# Designing a minibinder for a DUF427 domain-containing protein

The target is a DUF427 domain-containing protein.

Target sequence: MKEFEAMTDRPIKRPGPDHPITIEPNPARILVTVAGRVVADTRAALTLREASYPPVQYIPRKDVDMSLLERTDQSTYCPYKGDCAYYSLPLGGDCCVNAVWTYEAPFAPVAAIENHLAFYPDRVEVAEEKAVR

Starting binder: QDYFADLDDDEQFWFREIQAFAEEAYRKGGISIAEVRRRAKSKIDPEYQHLWPVLRPKLDAFLAELEAEQ

In silico complex, binder last:
């Protein structure tokens, strides 16, 4: 009830010197597996860095095997990024419920992560293979 | 008890969210303390899950207060 009607009551914040957000291409190969199955394989991930927080790898949706994912009703809201939607990976069982997230309509300062998915690294196997520079 | 004294702005925002969830779930929803603790982490946006180690001890203290009111 309130979620539908209270959209305008939610804070909206812009990145700045006191809370920086950067998004940069990651040339490394990012490989995501669950129960021995490859879920994602990309060399086009974006690394999002926010304030002093751990970086997050955002994987282009086109590089994710979406047939292994189930969209769920879970949602959260980030004042910097917008509404967050979630997917589960059924092959991973209970630990992989809502283990994948995406911002389907990210706010303008982080628009680059539109059509990208991110995975909780403690719930799936994520391997990063450095690119030769 | 001032759970917010040592928290930065993001930590305060997310502690308010999980505190509000815990009050609603326990006092009004009848959800056990154990179940509230299991669900509380998921109320934090995925980009802020790394705050959980800071927020969890404060939530545990708050849950103990809620339970003691029984």
């Amino acid at each position: 009830m309130k979620e539908f009607e209270a959209m305008t009551d939610r804070p909206i914040k812009r990145p700045g010197p006191d809370h920086p957000i950067t998004i940069e291409p990651n040339p490394a190969r990012i490989l995501v597996t669950v129960a021995g199955r490859v879920v994602a394989d990309t060399r086009a991930a974006l690394t999002l860095r926010e304030a002093s927080y751990p970086p997050v790898q955002y994987i282009p949706r086109k590089d994710v095997d979406m047939s292994l994912l189930e969209r769920t009703d879970q949602s959260t809201y980030c004042p910097y990024k917008g509404d967050c939607a979630y997917y589960s990976l059924p092959l991973g069982g209970d630990c992989c419920v809502n283990a994948v997230w995406t911002y389907e309509a990210p706010f303008a300062p982080v628009a680059a992560i539109e059509n990208h998915l991110a995975f909780y690294p403690d719930r799936v196997e994520v391997a990063e293979e450095k690119a030769v520079r | 008890q001032d759970y917010f004294a040592d928290l930065d702005d993001d930590e305060q925002f997310w502690f308010r969210e999980i505190q509000a969830f815990a009050e609603e779930a326990y006092r009004k929803g009848g959800i056990s303390i154990a179940e509230v603790r299991r669900r509380a982490k998921s109320k934090i946006d995925p980009e802020y899950q790394h705050l959980w180690p800071v927020l969890r001890p404060k939530l545990d203290a708050f849950l103990a207060e809620l339970e003691a009111e029984q």

All structures and binding effects described here are computed rather than measured.

## Round 1: Phe13 to Tyr

Q: Is replacing the binder's Phe13 with Tyr a gain or a loss for binding?

A: A predicted gain. In helix 1, Phe13 rests against target Pro11. Tyrosine keeps that contact and also reaches target Pro79, perhaps because its hydroxyl extends a ring already suited to lying against proline. This variant becomes the reference, the best design so far, on which further replacements are made.

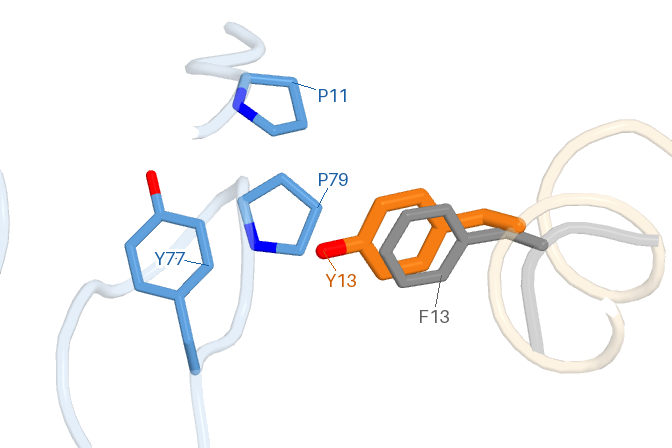
Phe13 to Tyr near target Pro11 and Pro79, with the old side chain gray, the new one orange and target residues blue. Throughout, dashed lines are the polar contacts of just the one model drawn; the description keeps to bonds found in a majority of the models.

## Round 2: Glu47 to Pro

Q: Does Glu47 to Pro damage the interface?

A: Yes, predicted binding suffers greatly. In helix 3, Glu47 hydrogen-bonds to target Tyr58, forms a salt bridge with target Lys81 and touches target Trp101, though it sits near the like-charged target Glu50. Proline cannot make those polar bonds, which may matter in this setting, and the variant finds no reliable placement.

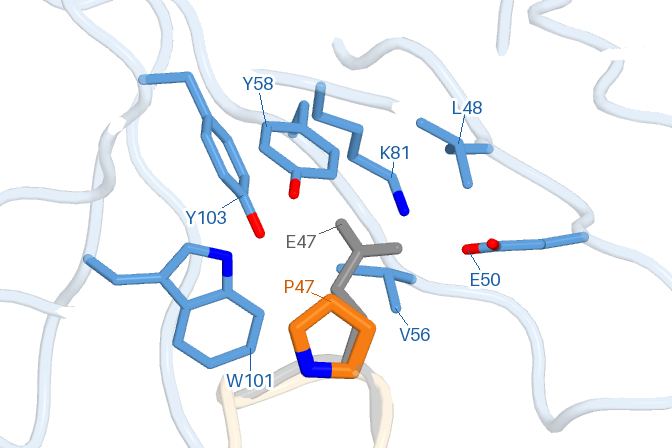
Glu47 to Pro, overlaid on the earlier pose, near target Tyr58, Lys81 and Trp101.

## Round 3: Glu24 to Phe, Glu47 to Pro

Q: Do Glu24 to Phe and Glu47 to Pro compromise recognition of the target?

A: Yes, modelled recognition is severely compromised. Glu24, in helix 1, has no consistent target partner. Phenylalanine there fails to rescue Pro47, and the binding arrangement remains uncertain.

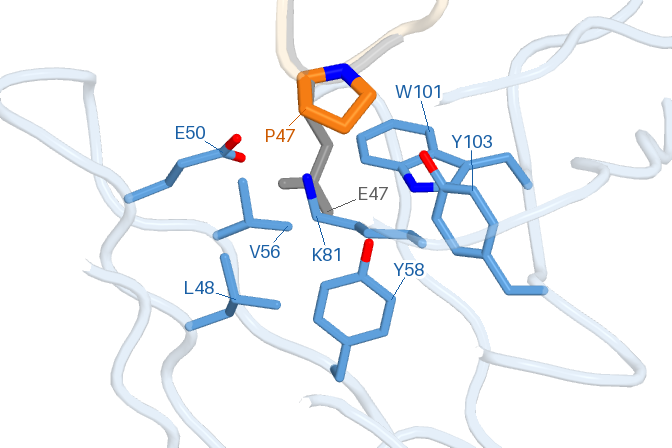
Glu47 to Pro, superimposed on the earlier pose, beside target Glu50, Tyr58 and Lys81.

## Round 4: Glu24 to Phe, Tyr48 to Ala

Q: Is the binder worse than the reference after Glu24 to Phe and Tyr48 to Ala?

A: Yes, it is predicted to bind far worse. Tyr48, in helix 3, hydrogen-bonds to target Glu50 and lies against target Tyr53 and Cys78. Alanine lacks both ring and hydroxyl. No dependable complex emerges, and this round cannot separate the two replacements.

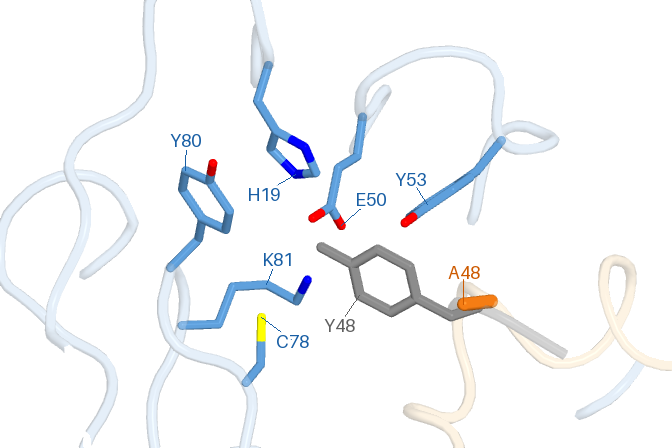
Tyr48 to Ala near target Glu50, Tyr53 and Cys78.

## Round 5: Lys43 to Arg, Leu51 to Tyr

Q: Are Lys43 to Arg and Leu51 to Tyr likely to hurt the interaction?

A: Yes, they are expected to hurt it badly. Lys43 in helix 2 only grazes target Thr76, as Leu51 in helix 3 does target Tyr53. A bulky ring at 51 may fit poorly, but without a trustworthy pose the cause is unclear.

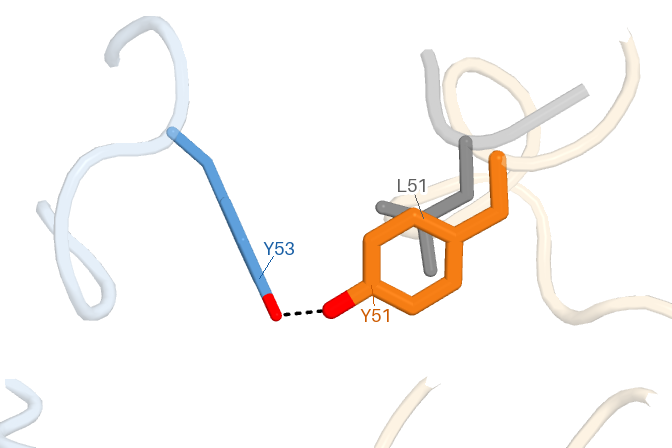
Leu51 to Tyr beside target Tyr53.

## Round 6: Tyr48 to Ala

Q: Compared with the reference, does Tyr48 to Ala alone improve binding?

A: No, predicted binding declines sharply, and the binder has no convincing placement. With Glu47 still next door, the tyrosine's contacts with target Glu50, Tyr53 and Cys78 appear important.

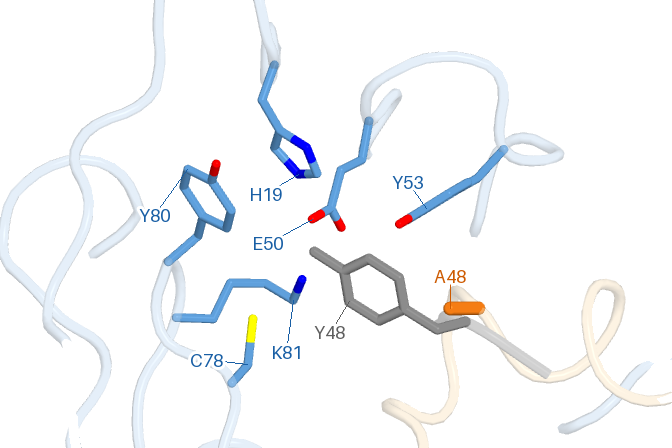
Tyr48 to Ala amid target Glu50, Tyr53, Cys78 and Lys81.

## Round 7: Ser42 to Gly, Glu47 to Asp

Q: Is Ser42 to Gly with Glu47 to Asp a gain or a loss?

A: A large computed loss, with no settled binding mode. Ser42, in helix 2, makes a backbone hydrogen bond with target Gln74. Glycine may loosen that helix, while the shorter aspartate keeps its negative charge but may not reach target Tyr58. Either could be responsible.

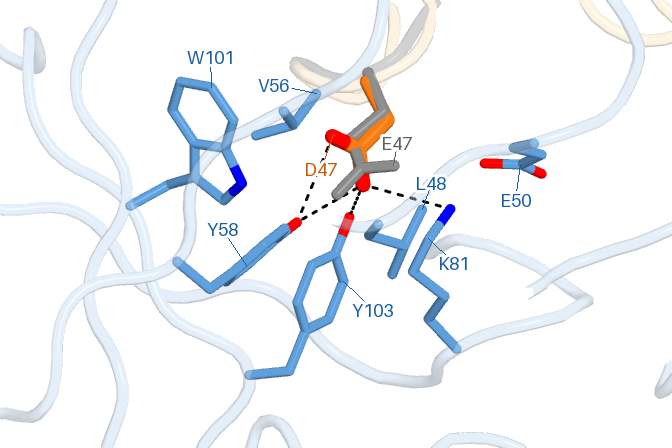
Glu47 to Asp near target Glu50, Tyr58 and Lys81.

## Round 8: Glu24 to Phe

Q: Does Glu24 to Phe by itself damage the interface?

A: Yes, predicted binding suffers. Phenylalanine meets target Glu3 and Met7, where glutamate had no lasting contact. These added contacts do not explain the decline.

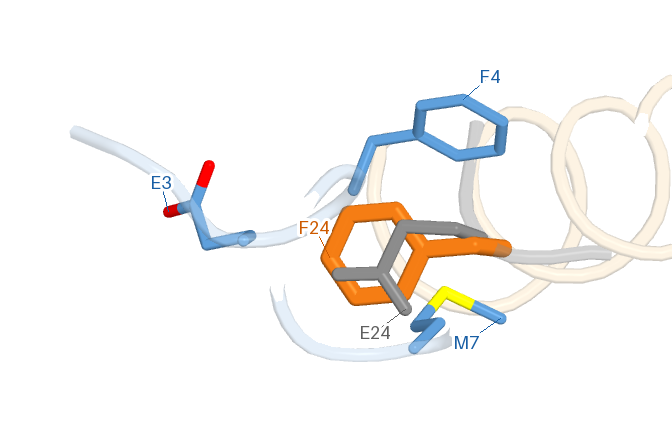
Glu24 to Phe near target Glu3, Phe4 and Met7.

## Round 9: Glu47 to Pro, Tyr48 to Ala

Q: Do Glu47 to Pro and Tyr48 to Ala together compromise recognition?

A: No, modelled recognition improves greatly, although each replacement alone is strongly unfavorable. Pro47 nestles against target Tyr53, Val56 and Trp101, and Ala48 stays in touch with target Tyr53. The old side chains' polar bonds disappear, as does Glu47's repulsion from target Glu50.

Elsewhere, binder Asp10 settles against target His19 but loses its hydrogen bond to target Tyr53, and binder Asp45 loses its bond to target Thr76. Binder Asp9 and Asp45 also approach like charges, target Asp18 and Glu50 respectively.

Plausibly, proline can reach this hydrophobic patch only when its neighbor is small, and removing the tyrosine pays only when proline supplies new packing. The variant becomes the reference, carrying Tyr13, Pro47 and Ala48.

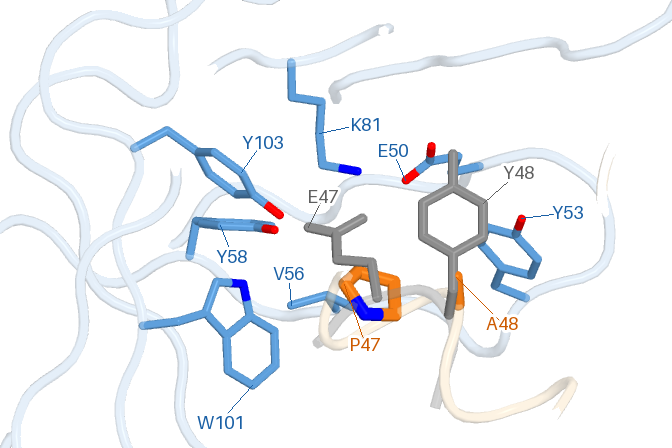
Glu47 to Pro and Tyr48 to Ala near target Tyr53, Val56 and Trp101.

## Round 10: Asp45 to Gln, Pro46 to Asn

Q: Is the binder worse than the reference after Asp45 to Gln and Pro46 to Asn?

A: Yes, it is predicted to bind far worse, with no reliable docking. The binder's loop residue Asp45 forms a salt bridge with target Lys81 and a hydrogen bond with target Tyr103. Pro46 opens helix 3 against target Cys84, Tyr86, Trp101 and Tyr120. Losing the charge, the nonpolar ring or both may explain the drop.

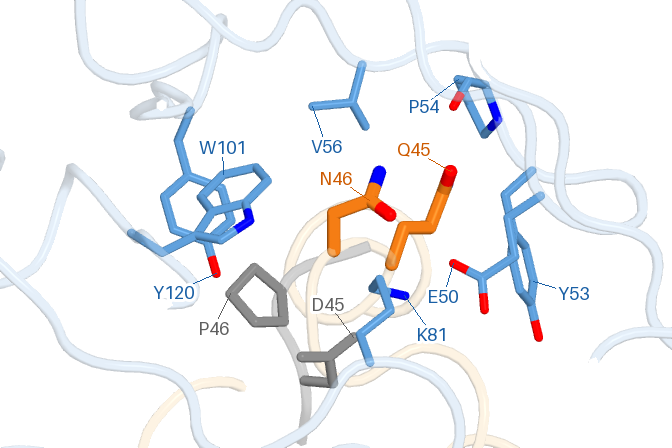
Asp45 to Gln and Pro46 to Asn near target Lys81, Trp101 and Tyr120.

## Round 11: Leu51 to Trp

Q: Is Leu51 to Trp likely to hurt the interaction?

A: Yes, the expected harm is large. Both side chains lie against target Tyr53, so contacts alone do not explain it. Tryptophan may be too bulky here.

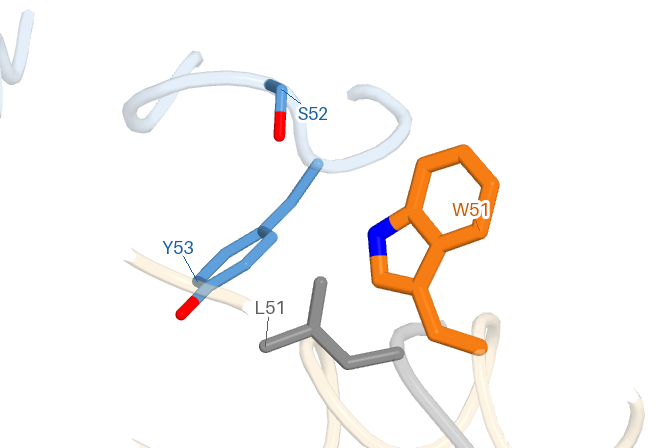
Leu51 to Trp beside target Ser52 and Tyr53.

## Round 12: Asp10 to Leu, Tyr13 to Phe

Q: Do Asp10 to Leu and Tyr13 to Phe improve on the reference?

A: No, computed binding falls steeply and the pose becomes uncertain. Leucine's side chain cannot reproduce the hydrogen bond from Asp10, in helix 1, to target His19. Phenylalanine reverses round 1 beside target Pro11 and Pro79. Both may contribute.

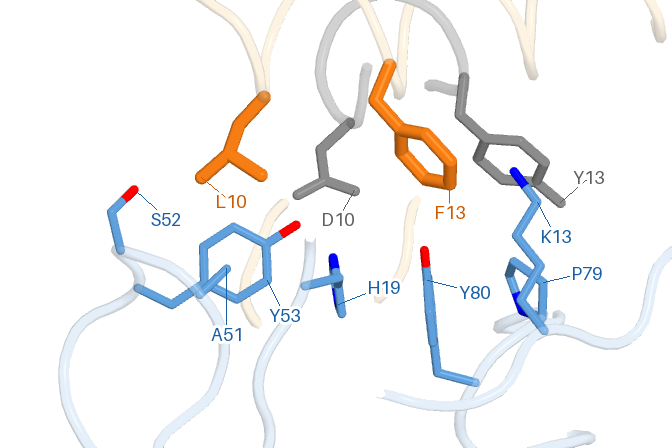
Asp10 to Leu and Tyr13 to Phe near target His19, Tyr53 and Pro79.

## Round 13: Ala48 to Val

Q: Is Ala48 to Val a gain or a loss?

A: A large predicted loss, leaving no credible placement. Ala48 sits against target Tyr53. Branched valine may crowd that ring or destabilize the binder's helix.

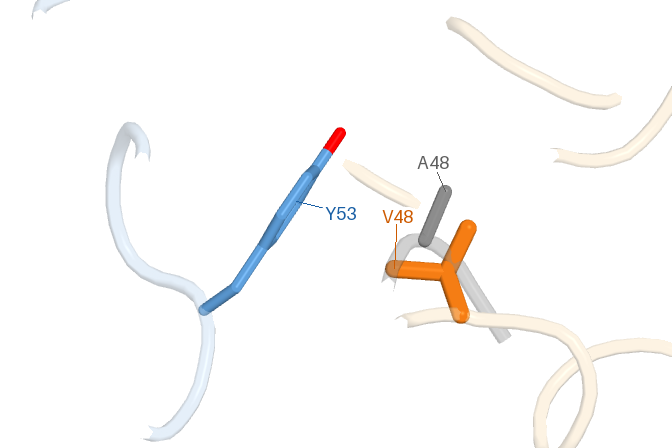
Ala48 to Val beside target Tyr53.

## Round 14: Lys43 to Arg

Q: Does Lys43 to Arg damage the interface?

A: No, predicted binding roughly holds. Either positive side chain merely brushes target Thr76, and the reference keeps Lys43. This points toward Tyr51 as the problem in round 5, although the reference differs there.

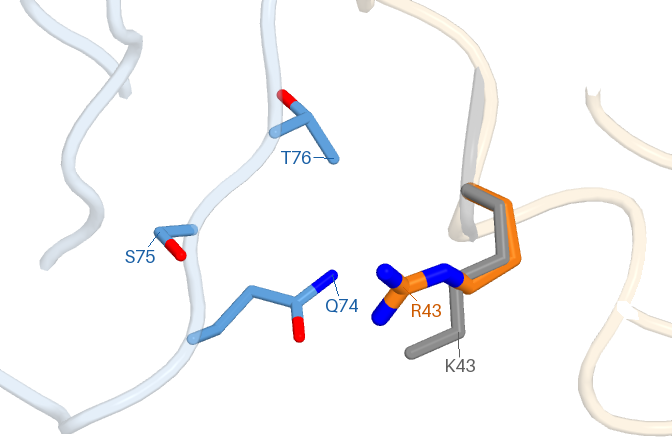
Lys43 to Arg near target Gln74, Ser75 and Thr76.

## Round 15: Ser42 to Glu

Q: Does Ser42 to Glu compromise recognition?

A: No, modelled recognition is about the same. The hydrogen bond with target Gln74 survives, presumably because it uses the backbone, though binder Gln49 loses its bond to target Tyr120. The reference keeps Ser42.

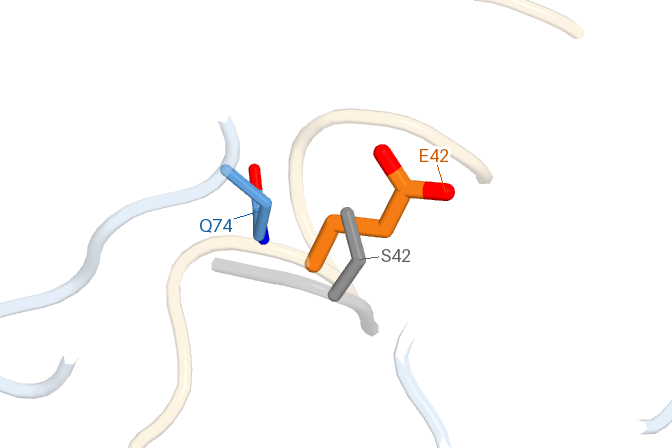
Ser42 to Glu beside target Gln74.

## Round 16: Lys43 to Asn, Pro47 to Arg

Q: Is the binder worse after Lys43 to Asn and Pro47 to Arg?

A: Yes, it is expected to bind far worse, and its position is unresolved. Lys43 is peripheral, whereas Pro47 fits against target Tyr53, Val56 and Trp101. A long, charged arginine on that patch is the likelier cause, though it is not tested alone.

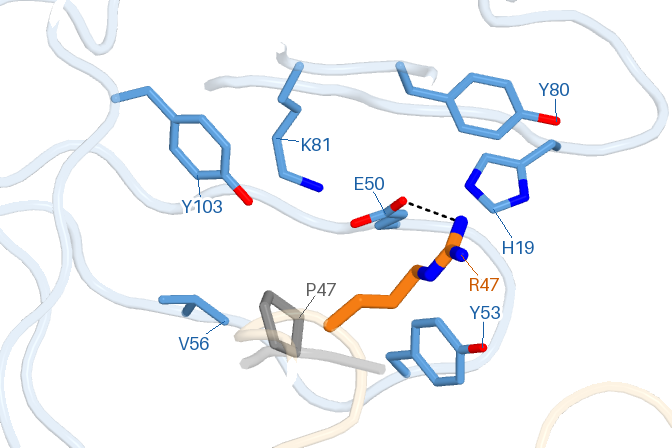
Pro47 to Arg near target Glu50, Tyr53, Val56 and Lys81.

## Round 17: Gln49 to Val, Leu51 to Phe

Q: Are Gln49 to Val and Leu51 to Phe likely to hurt the interaction?

A: Yes, the predicted harm is large. In helix 3, valine loses Gln49's hydrogen bond to target Tyr120 and scarcely reaches that ring, while Phe51 still meets target Tyr53. Helix 1 contacts also shift: binder Asp10 and Trp14 engage target Tyr53, but Asp10 loses its packing against target His19, and binder Tyr13 leaves target Pro11. Neither replacement can be singled out.

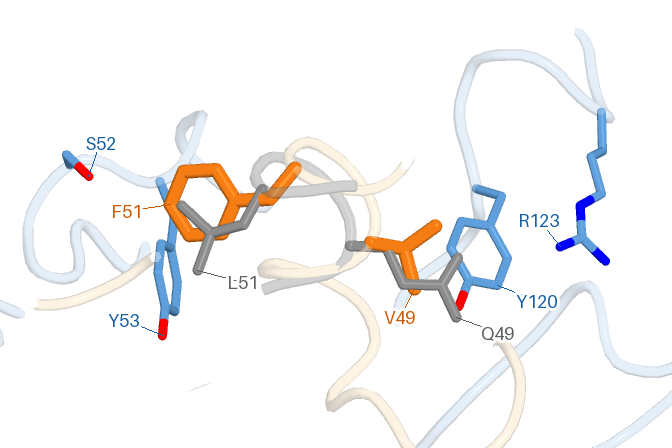
Gln49 to Val and Leu51 to Phe near target Tyr53 and Tyr120.

## The design and its interface

The best design overall comes from round 9 and carries Phe13 to Tyr, Glu47 to Pro and Tyr48 to Ala. It is predicted to bind far better than the start, with a confidently modelled interface.

Final binder: QDYFADLDDDEQYWFREIQAFAEEAYRKGGISIAEVRRRAKSKIDPPAQHLWPVLRPKLDAFLAELEAEQ

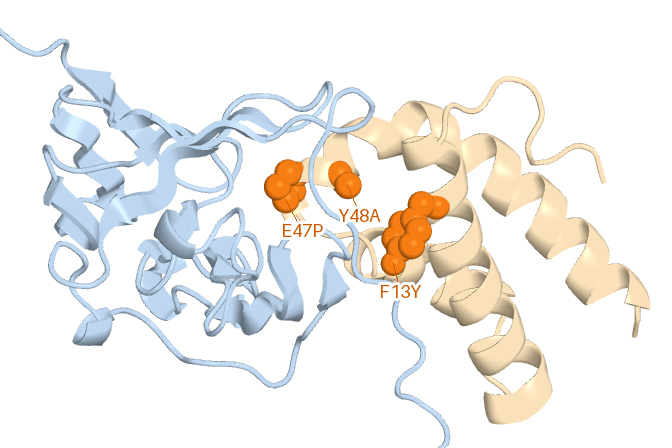
The whole final complex, with the target pale blue, the binder pale orange and side chains that differ from the start as orange spheres.

## What this target wants

The predictions favor compact, nonpolar residues at the start of binder helix 3. Pro46, Pro47 and Ala48 cover a largely aromatic target surface including Tyr53, Val56, Tyr86, Trp101 and Tyr120, and the replacements at 47 and 48 help only as a pair.

Around this core, the favored design has Tyr13 against target Pro11 and Pro79, and Leu51 against target Tyr53. It also keeps polar partners: Asp10 for target His19, Asp45 for target Lys81 and Tyr103, and Gln49 for target Tyr120. These three, like Pro46, are never replaced alone, so their individual importance is inferred.

Binder Glu42 and Arg43 appear tolerated but bring no benefit. The predictions argue against aromatic rings at 51, phenylalanine at 24, a charged residue at 47 beside Ala48, and valine or tyrosine at 48 beside Pro47.